# Side-chain replacements in a minibinder against aldoketomutase

The target was aldoketomutase.

Target sequence: MAKIIHSMIRVHDLDRSLQFYKAALGLSPSHRLDFPDFSLVYLRNEENDFEIELTWNKGHEPAYTHGDGYGHVAVAVTGVEAERERMAALGIDPTVVREFKRGDELLARFFFIQDPDGYKIEVLERAGHYV

Starting minibinder sequence: GPPSARYALSEIERRALRSAIEAAKDPDFAKNYGPGFAKYMLKLLRKRYGDGKSAEELIELARREETDEVMRRAVELLARLLAQ

Predicted complex (target, then binder):
């Protein structure tokens, strides 16, 4: 039986990404490995065993392309409207809160943000399946 | 009804400003988030004091009129960021 332990993204500017994930999501470094050509930083908080792994390839000039098949990581929050407003005040440029419905059944309430490298993050109200 | 009713900040907006003020303790805040905070704050001040005023006029009005500590701190953060 496998445990899902992290998802990796490549970032152009490590310090910029560290500041973003702390400010937006309350994620901080739990572990860091530095090598001559790259660094790995693992981000979590007290709610999570799962981590975001930031890979910083030193000297990589162009912005990374994400392809057409990758989507996003998702986080659950309590008070999605309050979280959206908090992120807006930080200048993170969140989308409006939307509802995902099946007929009259409300399945989710959510918005999106992008990290500094354009990776999309879905922010959902902690309810139903999204806990 | 009252002709001079000024837009009151919601508790959600006040908490958002409180969070931005805390985030501003990071020395890189102005670099990474200053422009976005300034846009948000000016929009809020325009709601409160009216459209058609410059950033300087809005800050001057807010310095005179605001009694709420969160608003006063947010206005001074805006002023500091725009002075850079």
């Amino acid at each position: 039986m496998a445990k899902i332990i992290h998802s990796m993204i490549r970032v152009h500017d490590l310090d910029r990404s560290l500041q973003f994930y702390k400010a937006a999501l309350g994620l901080s470094p739990s572990h860091r490995l530095d090598f001559p050509d790259f660094s790995l930083v693992y981000l979590r908080n007290e709610e999570n065993d799962f981590e975001i792994e930031l890979t910083w390839n030193k000297g990589h000039e162009p912005a990374y392309t994400h392809g057409d098949g990758y989507g996003h990581v998702a986080v659950a929050v309590t008070g999605v409207e309050a979280e959206r407003e908090r992120m807006a005040a930080l200048g993170i440029d969140p989308t409006v809160v939307r509802e995902f419905k099946r007929g009259d059944e409300l399945l989710a309430r959510f918005f999106f943000i992008q990290d500094p490298d354009g990776y999309k993050i879905e922010v959902l109200e902690r309810a139903g399946h999204y806990v | 009804g009252p002709p001079s009713a000024r837009y009151a900040l919601s508790e959600i907006e006040r908490r958002a400003l409180r969070s931005a003020i805390e985030a501003a303790k990071d020395p890189d805040f102005a670099k990474n988030y200053g422009p976005g905070f300034a846009k948000y704050m000016l929009k809020l001040l325009r709601k409160r004091y009216g459209d058609g005023k410059s950033a300087e006029e809005l800050i001057e009005l807010a310095r005179r009129e605001e009694t709420d500590e969160v608003m006063r701190r947010a206005v001074e953060l805006l002023a500091r960021l725009l002075a850079q």

All structures and binding outcomes described here are computed predictions, not measurements.

## Design 1: A16W and Y40M

Binder A16, on helix 1, rested against target E85 and became tryptophan. Binder Y40, on helix 2, became methionine; the tyrosine had hydrogen-bonded to target E85 while packing against E85, A88 and A89.

Together, the replacements were predicted to destabilize the complex severely relative to the starting design, and neither was kept. The binder had no reliable placement on the target. Crowding at position 16 or loss of the hydrogen bond could have been responsible, but this design could not separate them.

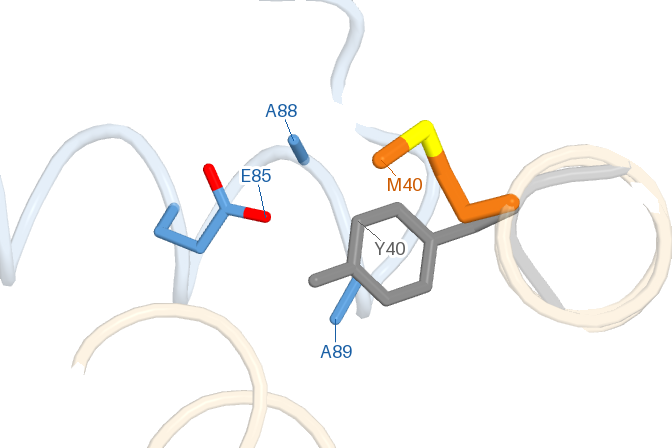
Binder Y40M near target E85, A88 and A89, with the variant laid onto the earlier pose, the old side chain gray, the new one orange and target residues blue. Throughout, dashed lines are the polar contacts of just the one model drawn; the text goes by what most predictions agree on, which may be fewer bonds.

## Design 2: A20E

Glutamate replaced binder A20, a helix 1 residue that grazed target A89 and L90. This design was predicted to bind far worse than the start and was dropped. Its position on the target was uncertain, but a longer, charged side chain probably fitted poorly beside these nonpolar residues, which could not compensate it for losing contact with water.

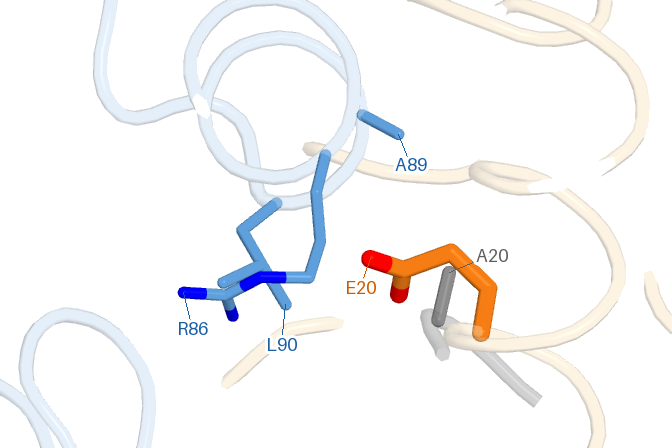
Binder A20E beside target R86, A89 and L90.

## Design 3: Y40F

Phenylalanine at binder Y40 preserved the ring that lay against target E85, A88 and A89 and removed the hydroxyl that bonded to E85. Predicted binding was much worse than for the starting design, so the tyrosine stayed. No dependable arrangement of the complex emerged. Since only the hydroxyl differed, its hydrogen bond likely helped hold the binder in position.

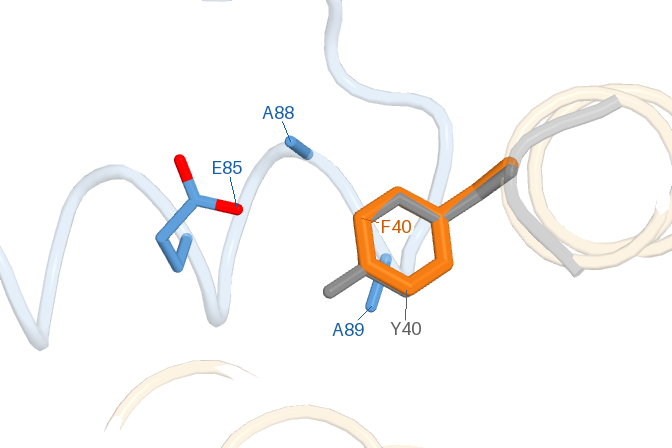
Binder Y40F with target E85, A88 and A89.

## Design 4: A16K

Binder A16, whose methyl group sat against target E85, was changed to lysine. The replacement was predicted to destabilize the starting complex greatly and was discarded. Lysine can pair with glutamate in principle, but the binder's location was too uncertain to show any such pairing. The long side chain may have needed more room than this position offered.

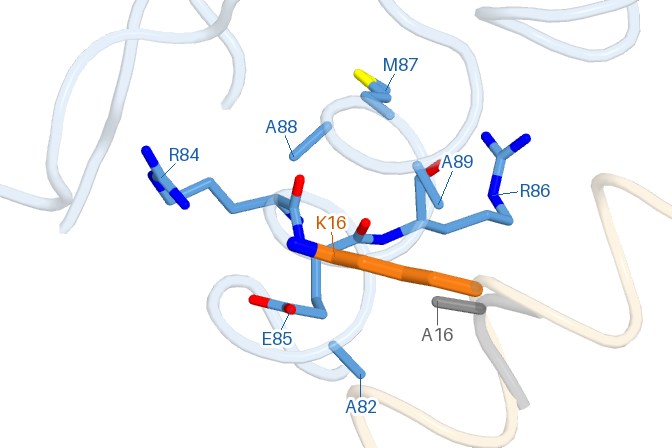
Binder A16K, overlaid on the earlier pose, near target A82, E85, R86 and A89.

## Design 5: A16L

Leucine put a larger, uncharged side chain where binder A16 met target E85. Far worse binding was predicted, and the starting design remained the best design so far. There were no trustworthy new contacts to inspect. Because nonpolar leucine fared like charged lysine, size seemed a likelier cause than charge.

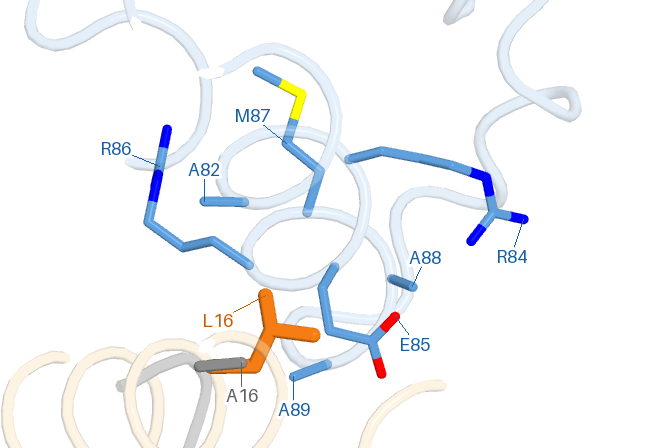
Binder A16L, superimposed on the earlier pose, with target residues including E85, R86 and A89.

## Design 6: Y40N

Asparagine took the place of binder Y40, which had hydrogen-bonded to target E85 and covered A88 and A89. Compared with the start, the design was predicted to bind much worse and was set aside. The binder could not be placed with confidence. Asparagine can donate hydrogen bonds, but it was probably too short to reproduce the tyrosine's reach, and it had no ring to lay over the target alanines.

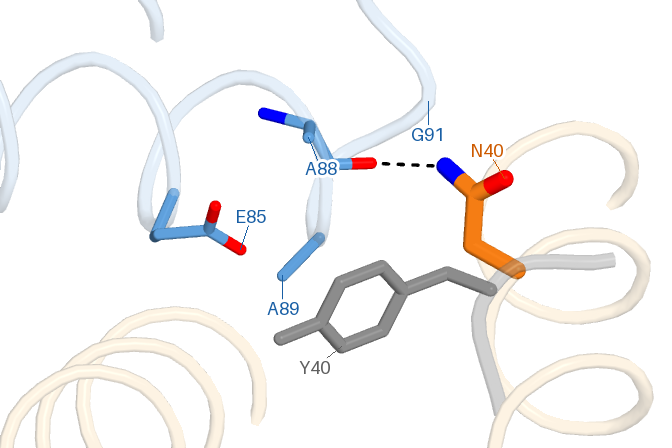
Binder Y40N near target E85, A88, A89 and G91.

## Design 7: E13G and Y40I

Binder E13, on helix 1, touched target E85, bringing like charges close together; it became glycine. Binder Y40, the partner of target E85, A88 and A89, became isoleucine.

The pair was predicted to destabilize the complex sharply, leaving the starting design in place. No well-defined interface remained. Any relief of charge repulsion was apparently outweighed, perhaps because glycine loosens helices or because isoleucine cannot supply the tyrosine's hydrogen bond. Neither replacement was tested alone.

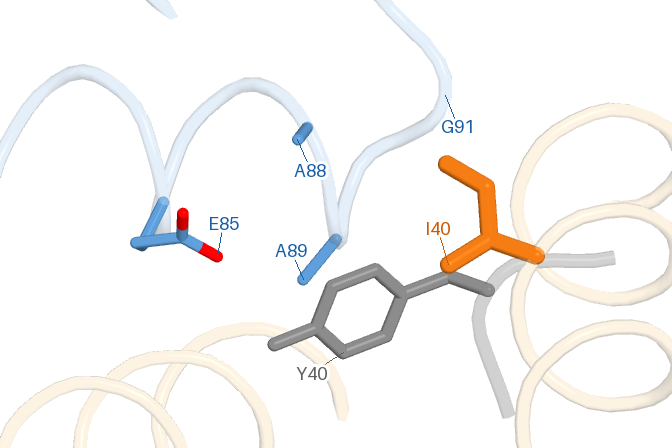
Binder Y40I alongside target E85, A88, A89 and G91.

## Design 8: G36A

Binder G36, on helix 2, made glancing contact with G91 in a target loop, and alanine added a methyl group there. The design was predicted to bind far worse than the start and was not retained. Its binding geometry was unresolved. Alanine usually suits a helix better than glycine, so one plausible explanation was that helix 2 passed too close to the target loop to admit a side chain here.

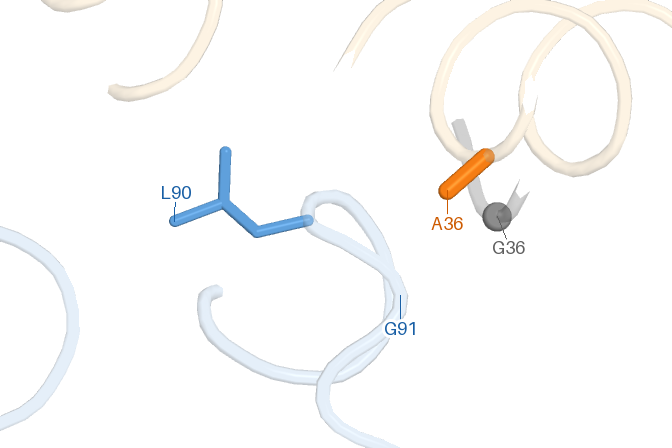
Binder G36A next to target L90 and G91.

## Design 9: D28V

Valine replaced binder D28, a helix 2 residue that only brushed target Q19. This replacement was predicted to stabilize the complex, and the variant became the best design so far.

Binder V28 now packed against target Q19. Elsewhere, binder A20 settled onto target A89, while binder Y33 gained packing against target F20 and gave up both its hydrogen bond to the F20 backbone and its contact with target L90. Valine is easier to bury than a charged aspartate, which may have let helix 2 sit more snugly, although the wider rearrangement could also have contributed.

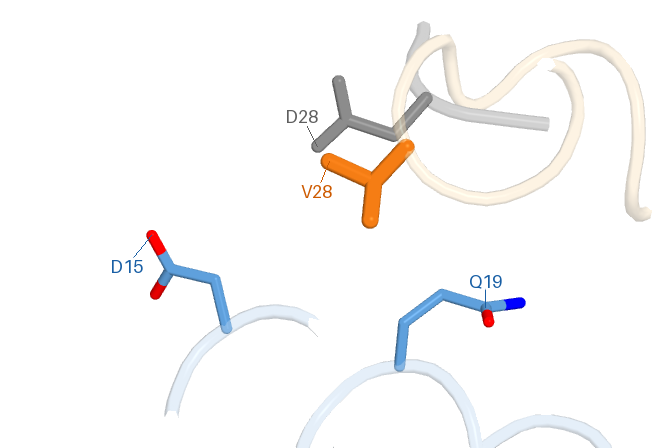
Binder D28V with target D15 and Q19.

## Design 10: A16L

With D28V carried forward, leucine was tried again at binder A16, which still lay against target E85. The variant was predicted to bind much worse than design 9 and was dropped. As before, it lacked a credible docked position, suggesting that the shifts accompanying D28V had opened no room for leucine.

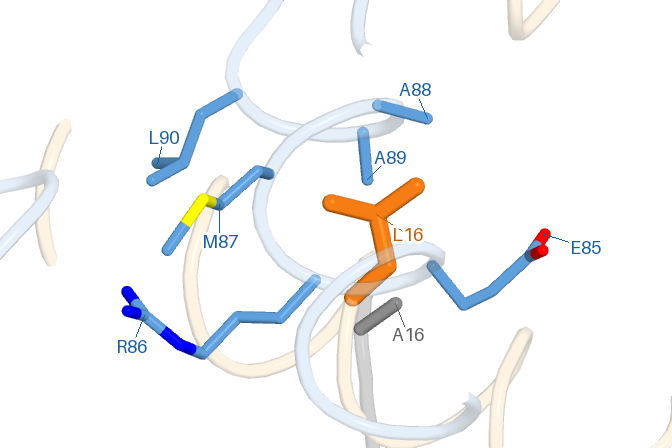
Binder A16L, laid onto the earlier pose, beside target residues E85 through L90.

## Design 11: A16R

Arginine was substituted for binder A16, next to the acidic target E85. A large destabilization of the complex was predicted relative to design 9, so alanine was retained. The binder's orientation was unreliable. As with lysine, the cost of accommodating a long side chain probably exceeded any attraction between opposite charges.

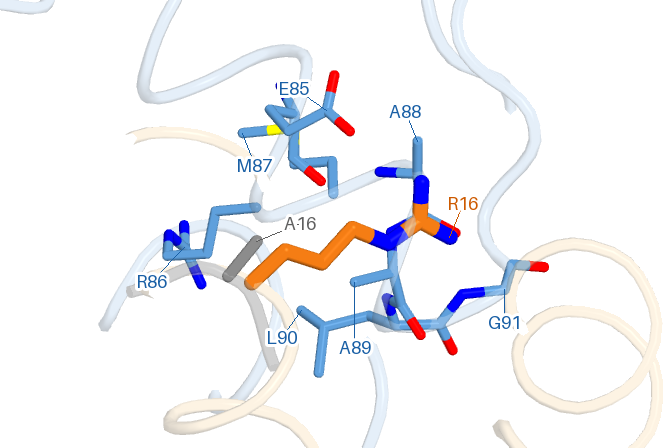
Binder A16R, overlaid on the earlier pose, near target residues E85 through G91.

## Design 12: F37A

Binder F37, on helix 2, made only marginal contact with target A89 and G91 and was shortened to alanine. The resulting design was predicted to bind better than design 9, and F37A joined D28V in the best design so far.

Binder A37 lightly touched target A89, L90 and G91, a difference too small to explain the gain. Possibly the bulky ring had hindered the seating of the surrounding helix while contributing little packing itself.

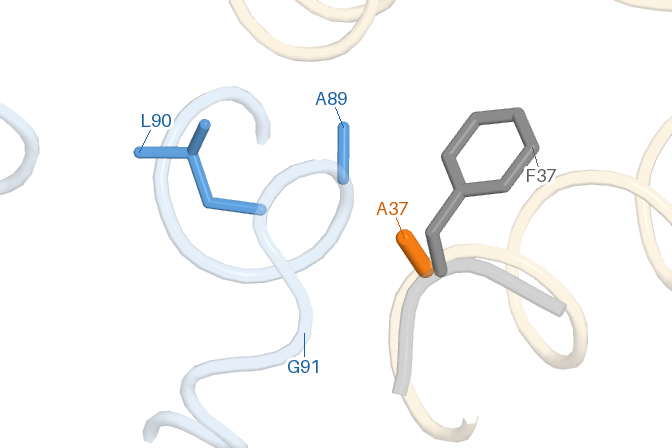
Binder F37A beside target A89, L90 and G91.

## Design 13: D51S

Serine replaced binder D51, a loop residue with no persistent target contact. Predicted binding was essentially unchanged from design 12, and the replacement was not adopted. The serine did not engage the target either, which probably explained why removing the charge mattered so little.

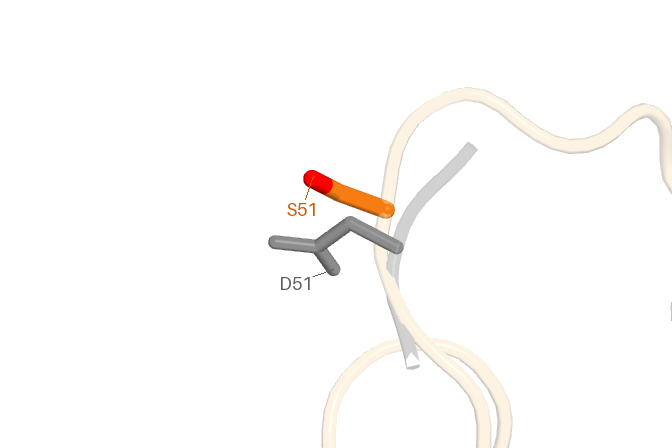
Binder D51S, with no target residue near enough to be drawn.

## Design 14: F29V

Binder F29, on helix 2, spanned target Q19, A23 and L90 and was changed to valine. This was predicted to destabilize the complex heavily, and design 12 remained the best design so far.

Binder V29 still reached target Q19 but no longer A23 or L90, and binder N32 lost its packing against target R16. The phenyl ring had apparently bridged nonpolar residues on separate target helices, a distance that valine was too short to cover.

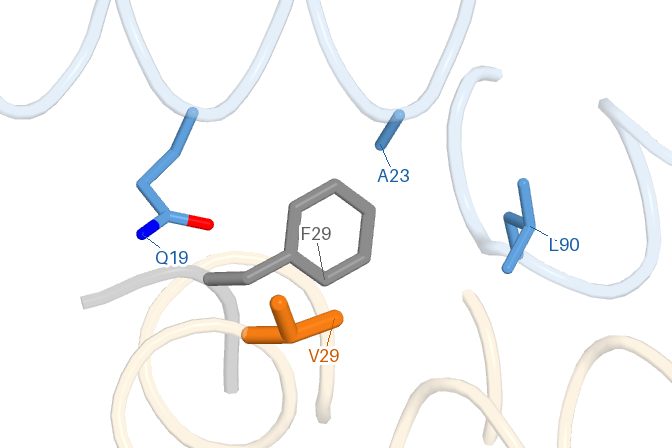
Binder F29V with target Q19, A23 and L90.

## Design 15: S19A and N32E

Binder S19, on helix 1, lay against target R86 and became alanine. Binder N32, on helix 2, by this stage packed against target R16 and became glutamate. Better binding was predicted than for design 12, and both replacements were carried forward.

Binder A19 kept the contact with target R86, while binder E32 kept the packing against target R16 and added a salt bridge to it. Binder A16 also gained contact with target R86, and binder V28 with target R16. The charge pair was a plausible source of the gain, as was alanine's preference for helices, but the effect could not be assigned to either replacement alone.

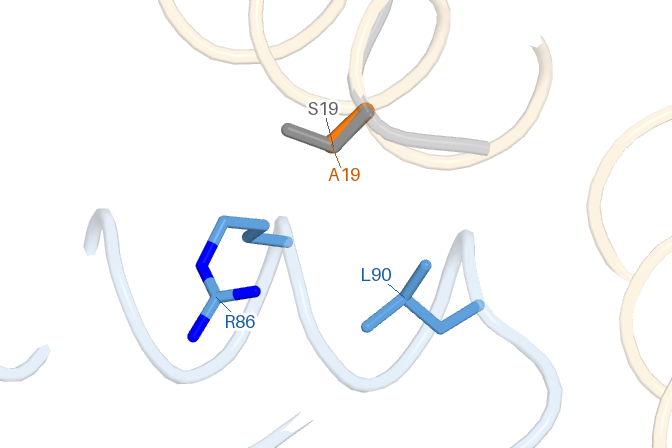
Binder S19A near target R86 and L90.

## Design 16: E13R and A16F

Arginine replaced binder E13, which had pressed against the similarly charged target E85. Phenylalanine replaced binder A16, then touching target E85 and R86. The combination was predicted to bind worse than design 15 and was not kept.

Binder R13 formed a salt bridge with target E85, binder F16 packed against target A82, E85 and R86, and binder Y33 reached target G91. However, binder I12 lost target A82 and E85, and binder A19 lost target R86. The ring may have propped helix 1 away from the surface, consistent with the other enlargements at position 16. The effect of E13R alone remained unknown.

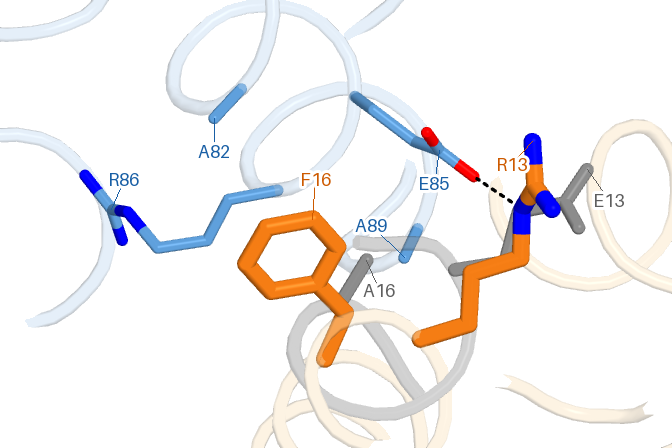
Binder A16F and E13R with target A82, E85, R86 and A89.

## Design 17: A37I

Binder A37, which skimmed target A89, L90 and G91, was enlarged to isoleucine. The complex was predicted to be about as stable as that of design 15, so alanine stayed.

Binder I37 packed against target L90, and binder F29 gained contact with target F20, without a clear net benefit. The position seemed to accept a small or medium aliphatic side chain more readily than the original aromatic ring.

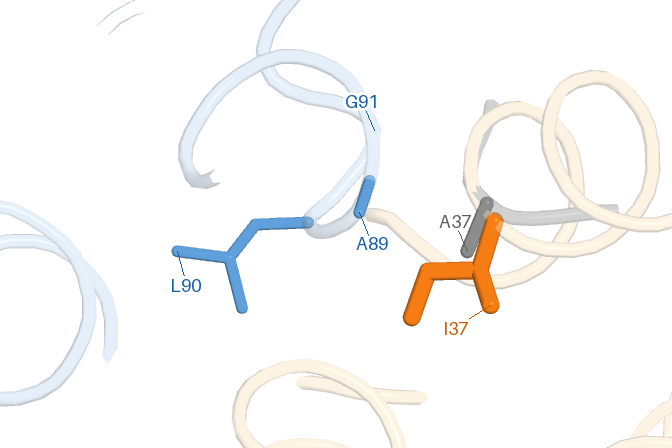
Binder A37I next to target A89, L90 and G91.

## Design 18: Y33I

Isoleucine replaced binder Y33, a helix 2 residue then nestled against target F20 and I92. The design was predicted to bind far worse than design 15 and was discarded.

Binder I33 packed against target L90 instead. Binder A16, D26 and V28 also lost their contacts with target R86, Q19 and D15, respectively. These scattered losses suggested that the long aromatic side chain had helped set the position of both helices, which the shorter, branched isoleucine could not do.

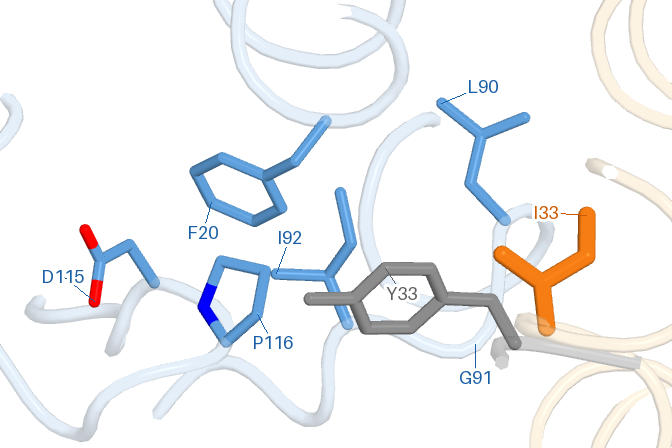
Binder Y33I among target F20, L90, G91, I92, D115 and P116.

## Design 19: D51P

Proline was introduced at binder D51, in the loop position that had no lasting contact with the target. The design was predicted to bind about as well as design 15, and the replacement was left out.

Binder P51 likewise made no steady contact. Binder F29 picked up target F20, while binder A16 lost target R86. As with serine, the position appeared to have little influence on the interface overall.

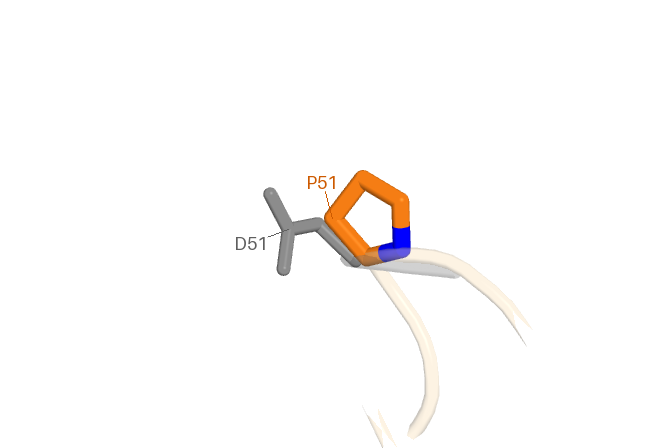
Binder D51P, with no target residue close enough to appear.

## The best design overall

Design 15 finished as the best design, carrying S19A, D28V, N32E and F37A. It was predicted to bind far better than the starting minibinder, and its interface was modelled with confidence.

Final sequence: GPPSARYALSEIERRALRAAIEAAKDPVFAKEYGPGAAKYMLKLLRKRYGDGKSAEELIELARREETDEVMRRAVELLARLLAQ

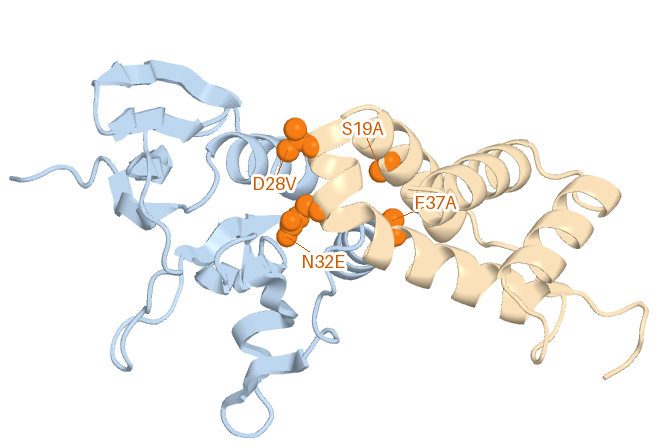
The whole final complex, with the target pale blue, the binder pale orange and the side chains that differ from the start as orange spheres.

## What the predictions favored against this target

The predictions favored an interface carried by aromatic side chains on binder helix 2. Binder F29 spanned target Q19, A23 and L90, binder Y33 reached target F20 and I92, and binder Y40 covered target A88 and A89 while hydrogen-bonding to E85. Shorter, branched residues at 29 and 33 were strongly disfavored, and at 40 even phenylalanine was no substitute for tyrosine.

Small residues were preferred where the binder approached the target stretch from E85 to G91: alanine at binder positions 16 and 20, and glycine at 36. Alanine improved on phenylalanine at 37, where isoleucine served about equally well. Facing target D15, R16 and Q19, the binder did better with valine than aspartate at 28. Glutamate at binder position 32, salt-bridged to target R16, was favored in combination with alanine at 19. Binder loop position 51 tolerated both replacements tried.

The changes to avoid, according to these predictions, were trimming the aromatic anchors, placing a negative charge at binder position 20, and adding bulk at 16 or 36. Every design that enlarged binder A16 was predicted to bind worse, even when the new side chain offered a complementary charge or additional packing.